Designing a minibinder against a DCC1-like oxidoreductase

The starting design is a helical minibinder of 94 residues. Its target is a DCC1-like thiol-disulfide oxidoreductase family protein from Ottowia thiooxydans, possibly just one domain of it.

Target sequence: MKDVTIKFPLTLYYDASCRFCNAEMTNLMLRNTEGRLRFINCADSGFIGGPAPREALMRAIHGVDAQ

Starting binder: MANIARKAINFFYIMQAYFQAEVDEDDPEEAIEDYKAFKNMFISRFNKFLEEMGDDDPEERKELEEVKKEILKEFEEELKELKKKAEEKKKGGG

Co-folded model of the target and the binder:
Amino acid sequence: MKDVTIKFPLTLYYDASCRFCNAEMTNLMLRNTEGRLRFINCADSGFIGGPAPREALMRAIHGVDAQ
Amino acid sequence: MANIARKAINFFYIMQAYFQAEVDEDDPEEAIEDYKAFKNMFISRFNKFLEEMGDDDPEERKELEEVKKEILKEFEEELKELKKKAEEKKKGGG
Repeated sequence: MKDVTIKFPLTLYYDASCRFCNAEMTNLMLRNTEGRLRFINCADSGFIGGPAPREALMRAIHGVDAQ
Repeated sequence: MANIARKAINFFYIMQAYFQAEVDEDDPEEAIEDYKAFKNMFISRFNKFLEEMGDDDPEERKELEEVKKEILKEFEEELKELKKKAEEKKKGGG
């Protein structure tokens, strides 16, 4: 196992129009009782910004921690 | 690789990093058991998605089955690494 350190919160950028992605993010939202995860739907018509161009965020889930 | 299949393996690696951030390095035997539970839940949910998808898109299903095999291989490789670290810890660590 690599030395992986995540500084929470971890923000997940995803495409809610993808059935798989939406199902898995919804499951994580229900399990996110300690508030360590944040969720941003890049398919939302109001979406702006993000760690990469929207097209890239729509192709793959992106995780960005506090650092 | 199809759009969903690429997203599925990408999500697997994100969840693996999330697991690694929560692992208790002072209790490597617990880490092994927690990782097995993570594997079982992930694969169970993957199988459920495949069942709900059915045969509506045979090419996508075929690629998802290939990704499932790759994910299972990654789970087994990481389990080997966790077991190796547990044995090194018993010998006094580095």

Every structure and binding outcome here comes from computation, and none from experiment. Target residues are marked as such; all others belong to the binder.

Helix 1 supplies most of the starting interface. Ile4, Ala8 and Phe11 lie against target Phe20, Lys7 pairs with target Asp15, and Asn10 and Ile14 meet target Ile61. Farther along, Tyr18 and Ala21 reach target Phe8 and Ile6, respectively. Helix 2 adds a salt bridge from Arg45 to target Glu24. Each candidate is compared with the parent sequence, the best design up to that point.

The predicted outcome for A21S with R45N is a gain. Ala21 only rested against target Ile6, whereas serine hydrogen-bonds to that residue's backbone and also reaches target Phe8. On helix 2, Asn45 replaces arginine's salt bridge to target Glu24 with a hydrogen bond, while Lys7 loses its bridge to target Asp15. Short polar side chains may fit these sites well, though the credit cannot be divided. Both swaps enter the parent sequence.

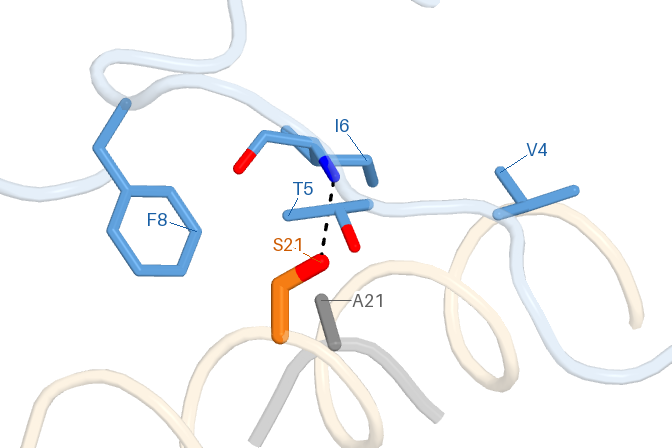
A21S beside target Val4, Thr5, Ile6 and Phe8, with the old side chain gray, the new one orange and target residues blue. The close-ups each come from a single predicted structure, whose polar contacts are dashed; only those that persist from model to model count as bonds in the text.

The K7M, E25L, F42L and F49M variant is expected to lose affinity. Met7 adds contact with target Cys21, Met49 finds target Phe20, and both leucines keep their predecessors' partners, so the contacts do not explain the loss. Giving up lysine's charge or the ring at position 42 could contribute. The swaps are dropped.

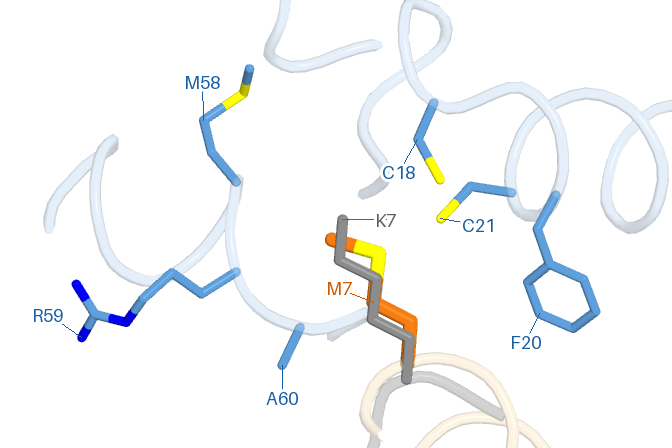
K7M among target Cys18, Phe20, Cys21, Met58, Arg59 and Ala60.

With A17E, D26E, M41F and L72I, modelled engagement with the target likely intensifies. Met41 reached only target Asn27, but the broader phenylalanine also covers target Ala23 and Glu24. Glu17 stays against target Ile6, Glu26 preserves the salt bridge to target Arg36, and Ile72 is away from the interface. Elsewhere, Phe46 and Glu52 pick up target Phe20 and Arg19. Better seating of helix 2 is a plausible cause, and all four swaps are kept.

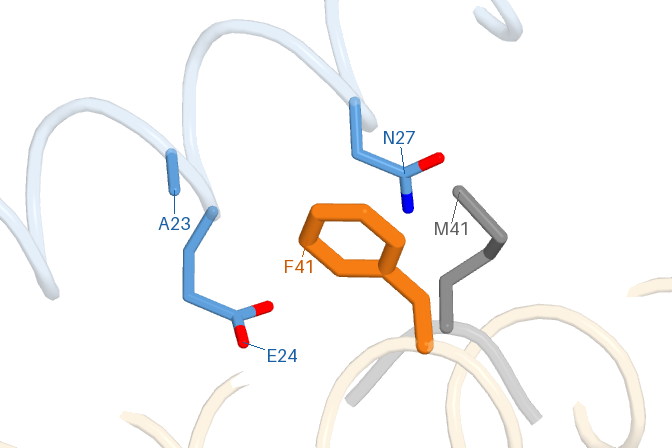
M41F with target Ala23, Glu24 and Asn27.

Here is the prediction for I14F, N45W, F46Y and E52W: binding is sharply down. The variant has no reliable placement on the target. In the parent sequence, Ile14 fits against target Ile61 and His62, Asn45 and Phe46 meet target Phe20, and Glu52 pairs with target Arg19. Enlarging all four may crowd the interface while sacrificing polar bonds. None is retained.

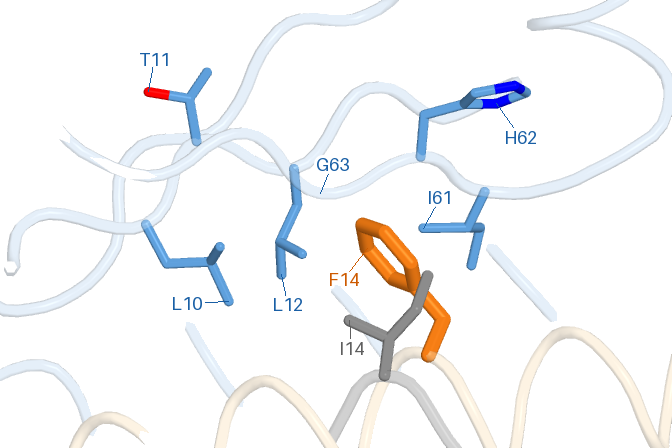
I14F, with the variant laid onto the earlier pose, near target Leu12, Ile61, His62 and Gly63.

The next candidate combines I14S, E17K and F38K, and it is predicted to bind far more loosely. The pose shifts. Ser14 hydrogen-bonds to the backbone of target Ile61, but Asn10 loses its own bond there. Lys17 leaves target Ile6, and Lys38 lacks even phenylalanine's faint contact with target Glu24. Removing two hydrophobic side chains may undermine the fit or the binder's fold. The parent sequence stands.

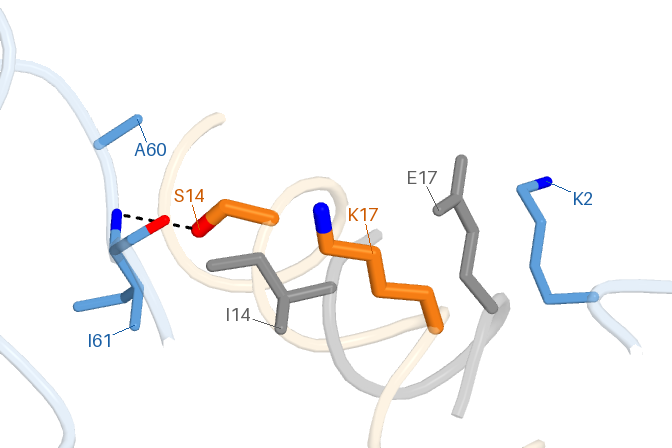
I14S and E17K, with the old binder laid onto the new pose, near target Lys2, Ala60 and Ile61.

For N10F, E25Y, F41Y and F42Y, the computed outcome is a large loss, with no trustworthy bound arrangement. Phe10 cannot make the side-chain hydrogen bond that asparagine offers the backbone of target Ile61. Tyr25 adds a ring near target Thr5, and the other tyrosines add hydroxyls where phenylalanines lay along the target helix. Any of these could be responsible, and all are discarded.

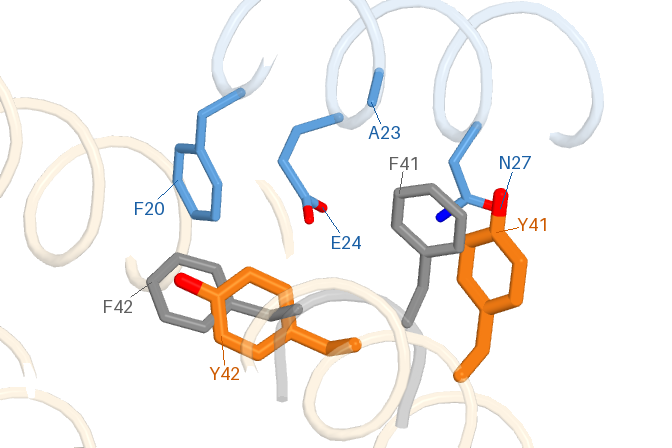
F41Y and F42Y beside target Phe20, Ala23, Glu24 and Asn27.

The I4V variant is expected to keep about the same affinity. Valine is one carbon smaller yet still reaches target Phe20, suggesting that the extra carbon contributes little. Ile4 stays.

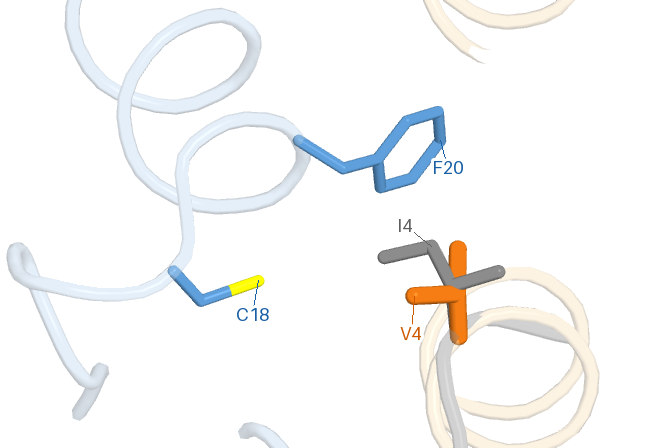
I4V near target Cys18 and Phe20.

With F19Y, predicted engagement likely strengthens. Phe19 had no consistent partner, and tyrosine just grazes target Leu28. A hydroxyl may suit this edge of the interface, but so faint a contact hardly explains the gain. Tyr19 joins the parent sequence.

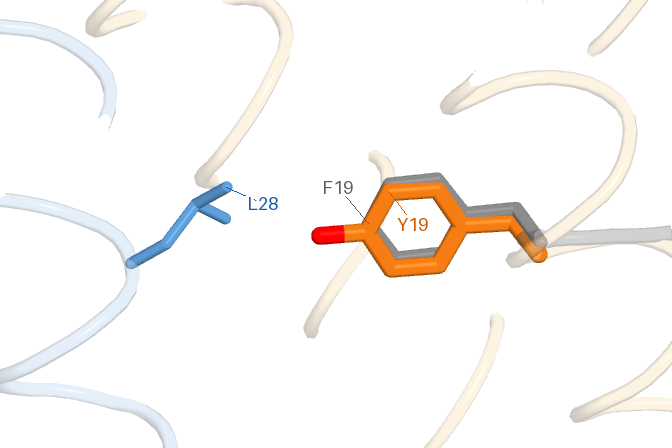
F19Y and target Leu28.

The computed call for Q16E, E30R and A37F is that binding falls steeply. No dependable pose emerges. Previously, Gln16 had no regular target contact, Glu30 sat near the like-charged target Glu34, and Ala37 touched target Arg31. Reversing the charge at position 30 looks sensible on paper, and these contacts leave the loss unexplained. The set is not adopted.

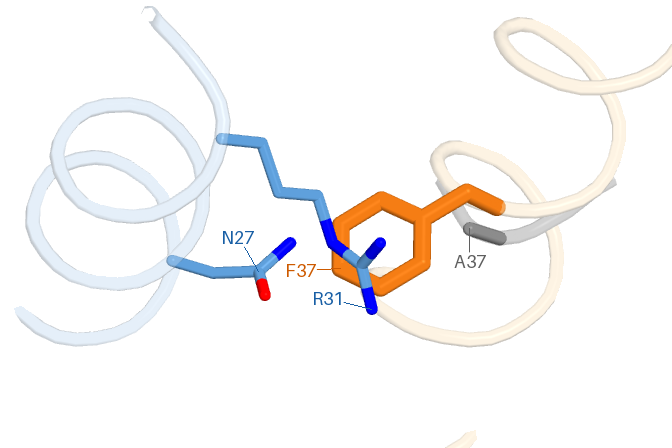
A37F, with the variant laid onto the earlier pose, near target Asn27 and Arg31.

Under evaluation next are A8K, E22D and E52Q, which give a much looser binder in the prediction. Again the placement is unreliable. Lysine puts a long, charged chain where little Ala8 met target Phe20. Aspartate shortens the reach of Glu22 toward target Arg36, and glutamine removes the charge that paired Glu52 with target Arg19. Each is a possible cost, and the parent sequence is unchanged.

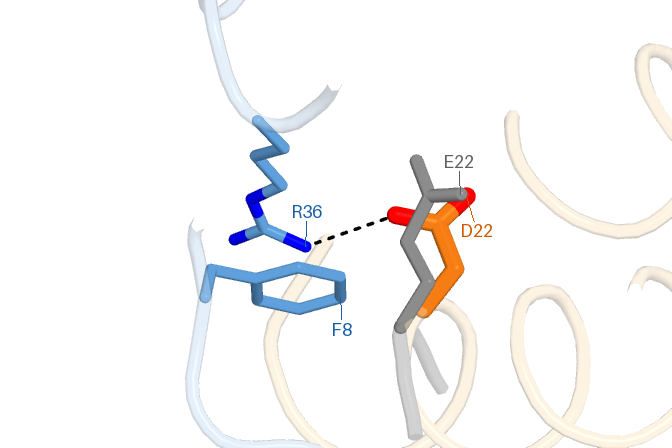
E22D beside target Phe8 and Arg36.

The predicted outcome for F42H alone is a large loss. Phe42 lay against target Phe20, while the smaller, more polar histidine holds no lasting contact. Ile14 and Tyr18 also lose some of their partners, and a restored bridge from Lys7 to target Asp15 does not compensate. This suggests that a nonpolar ring here helps position the whole binder, consistent with the earlier leucine and tyrosine candidates. Phe42 stays.

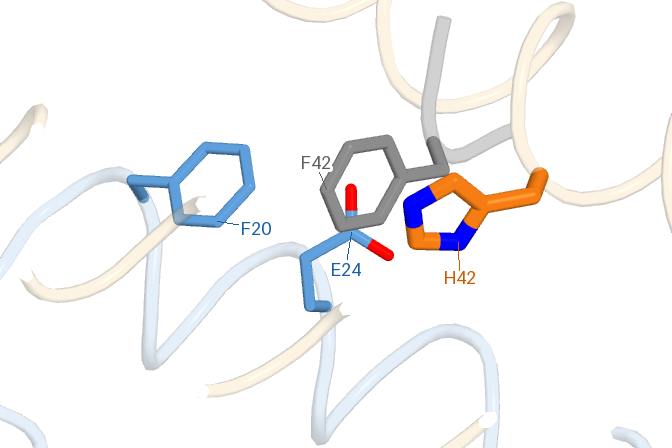
F42H with target Phe20 and Glu24.

The N10S, F11L, E30R and A37F variant is expected to gain affinity. Ser10 keeps the backbone hydrogen bond to target Ile61 and nestles against that residue. Leu11 gives up target Leu28 but retains target Glu24, Met25 and Ile61. Arg30 turns repulsion from target Glu34 into a salt bridge, Phe37 spans target Asn27 and Arg31, and Lys7 regains target Asp15. E30R and A37F fared badly alongside Q16E, so either that swap was the problem or the smaller residues at 10 and 11 accommodate them. All four are carried forward.

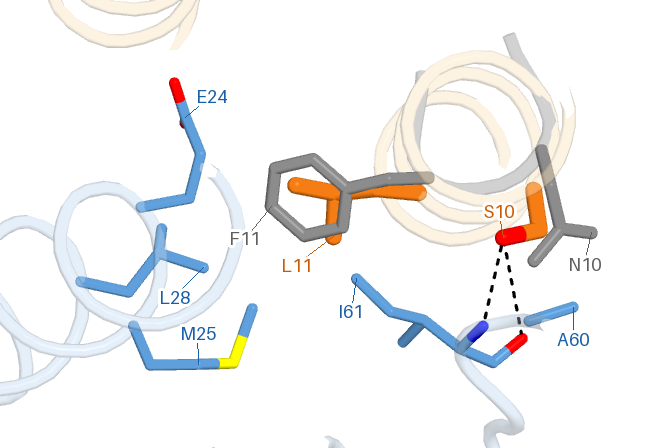
F11L and N10S among target Glu24, Met25, Leu28, Ala60 and Ile61.

With D56R, modelled engagement likely remains steady. Neither side chain at this loop position holds onto the target, which probably explains why reversing the charge matters so little. Asp56 remains.

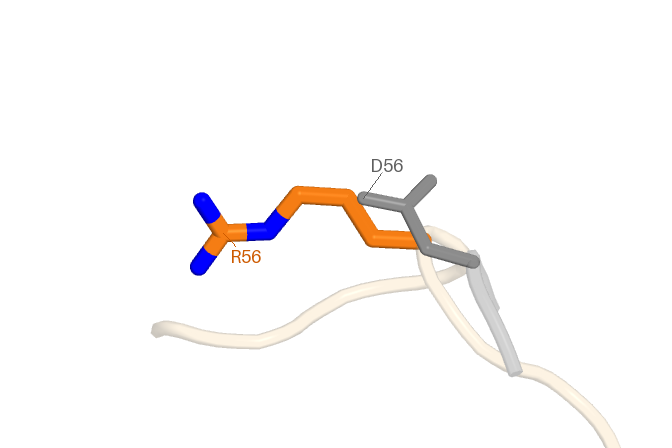
D56R, with no target residue close enough to be drawn.

For N3D, E22L and E25N, the prediction is that binding is up. Leu22 trades the salt bridge to target Arg36 for nonpolar contact with that residue and target Phe8. Glu26 still supplies a bridge to the arginine, which may make the trade affordable. Asn25 leaves target Phe8 and brushes target Val4 and Thr5, while Asp3, like the asparagine before it, only skims target Arg59. The three enter the parent sequence together.

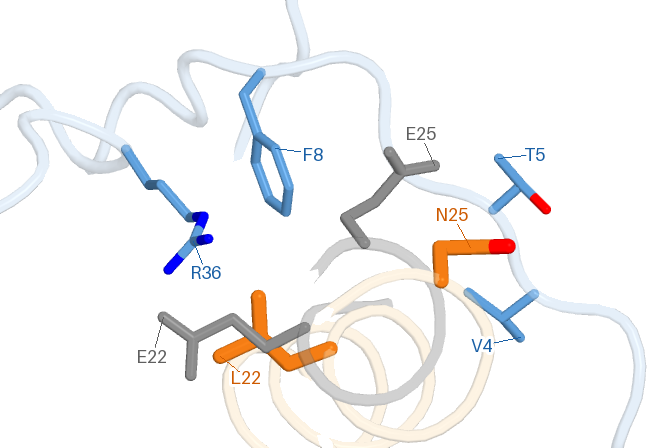
E22L and E25N near target Val4, Thr5, Phe8 and Arg36.

The candidate carrying K7R, Y19W and N45M is predicted to be a far looser binder. Arg7 preserves lysine's interactions and adds target Cys18, while Trp19 loses the light touch on target Leu28. Methionine cannot make Asn45's hydrogen bonds to target Glu24 and the backbone of target Phe20, and Phe46 slips off that phenylalanine. The lost bonds are a plausible cause, though N45M is not tested alone. The swaps are dropped.

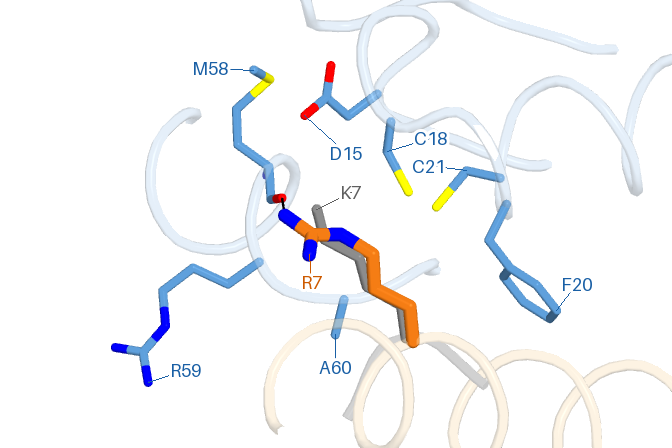
K7R among target Asp15, Cys18, Cys21, Met58 and Arg59.

The computed outcome for E17Q, F37L, E81Y and K85H is a wash. Gln17 exchanges target Val4 for target Met1 and Ile6, and Leu37 keeps target Arg31. On helix 3, Tyr81 reaches target Lys2 as position 85 lets go of it. These peripheral exchanges may cancel or simply matter little, and none is kept.

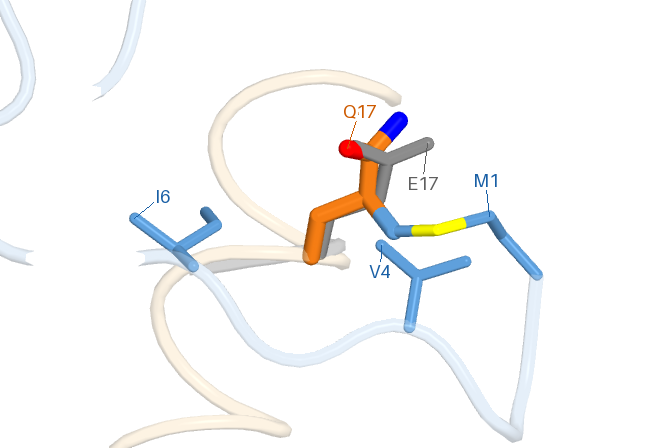
E17Q near target Met1, Val4 and Ile6.

The Y18L variant is expected to hold roughly the same affinity. Leucine retains target Phe8 and Leu10 but loses tyrosine's reach to target Arg36 and Leu37, while Asn25 gains a hydrogen bond to target Thr5. Covering the nearer hydrophobic residues may be enough. Tyr18 is retained.

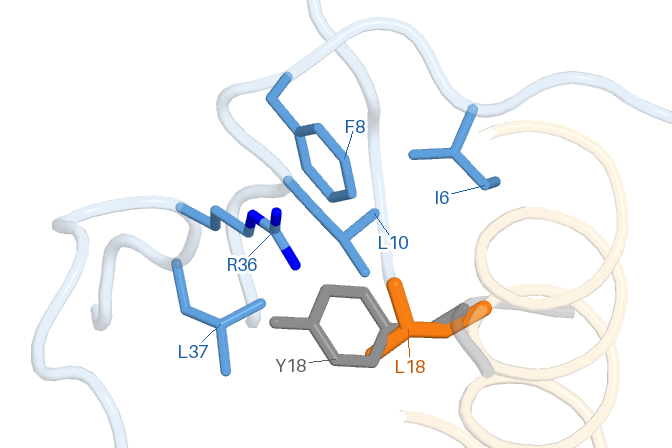
Y18L among target Ile6, Phe8, Leu10, Arg36 and Leu37.

With D24L, predicted engagement likely stays level. Both side chains merely graze target Val4, so leucine probably buries little extra surface. A new hydrogen bond from Ser21 to that valine's backbone brings no clear benefit, and Asp24 stays.

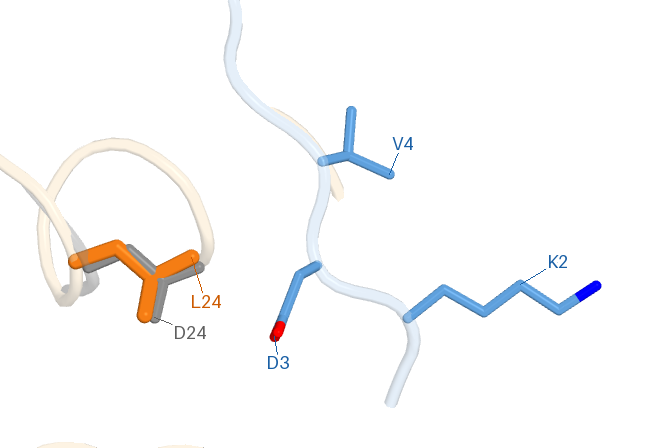
D24L beside target Lys2, Asp3 and Val4.

The computed call for L22V with F41E is that binding is down. Valine keeps leucine's partners, target Phe8 and Arg36. Glu41 hydrogen-bonds to target Asn27 but abandons the ring's coverage of target Ala23 and Glu24, and Asn45 loses its bond to the backbone of target Phe20. A negative charge near target Glu24 may also be unwelcome. Neither swap is adopted.

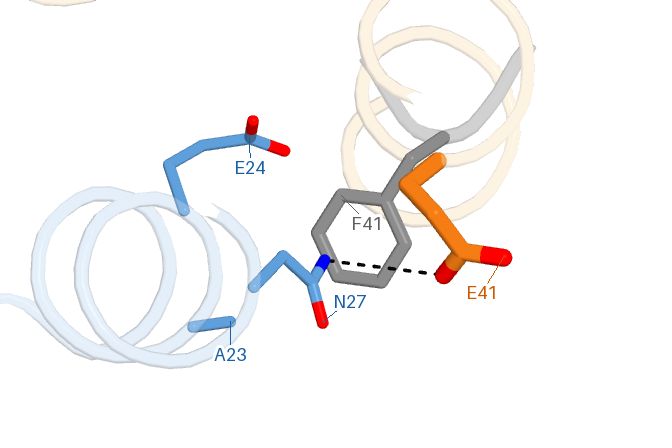
F41E with target Ala23, Glu24 and Asn27.

The best design overall is therefore the one completed by N3D, E22L and E25N. It also carries N10S, F11L, A17E, F19Y, A21S, D26E, E30R, A37F, M41F, R45N and L72I. It is predicted to bind far better than the start, with a confidently modelled interface.

Final binder: MADIARKAISLFYIMQEYYQSLVDNEDPERAIEDYKFFKNFFISNFNKFLEEMGDDDPEERKELEEVKKEIIKEFEEELKELKKKAEEKKKGGG

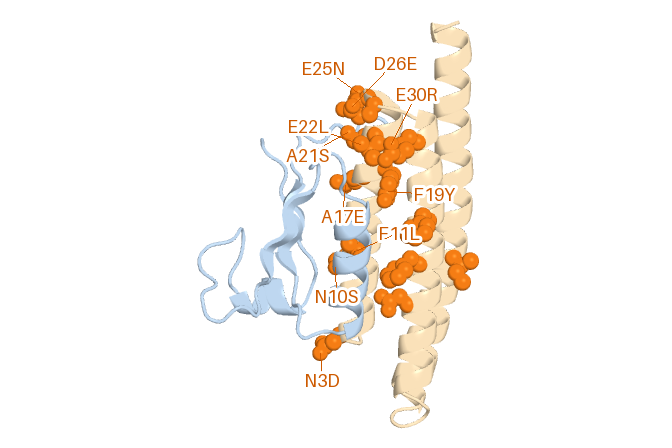
The whole final complex, with the target pale blue, the binder pale orange and side chains that differ from the start as orange spheres.

The predictions favor a binder that surrounds target Phe20 with nonpolar side chains at 4, 8, 42 and 46, and covers the neighboring helix surface with Phe41. Phe42 has the clearest support from a single swap. Hydrophobic residues also suit positions 11 and 14, against target Ile61, and 18 and 22, against target Phe8, with leucine serving about as well as tyrosine at 18. Tyrosine is preferred to phenylalanine at 19, for unclear reasons.

Around these patches, the favored design uses short polar residues to hydrogen-bond to the target backbone: Ser10 to target Ile61, Ser21 to target Ile6 and Asn45 to target Phe20. Complementary charges complete the interface, with Lys7, Glu26, Asp34 and Glu52 facing target Asp15, Arg36, Arg31 and Arg19, respectively. The predictions argue against histidine at 42 and, less directly because the swaps came in groups, against charge at 8 or 41, bulky side chains at 10 or 45, and replacing Ile14 with serine or phenylalanine.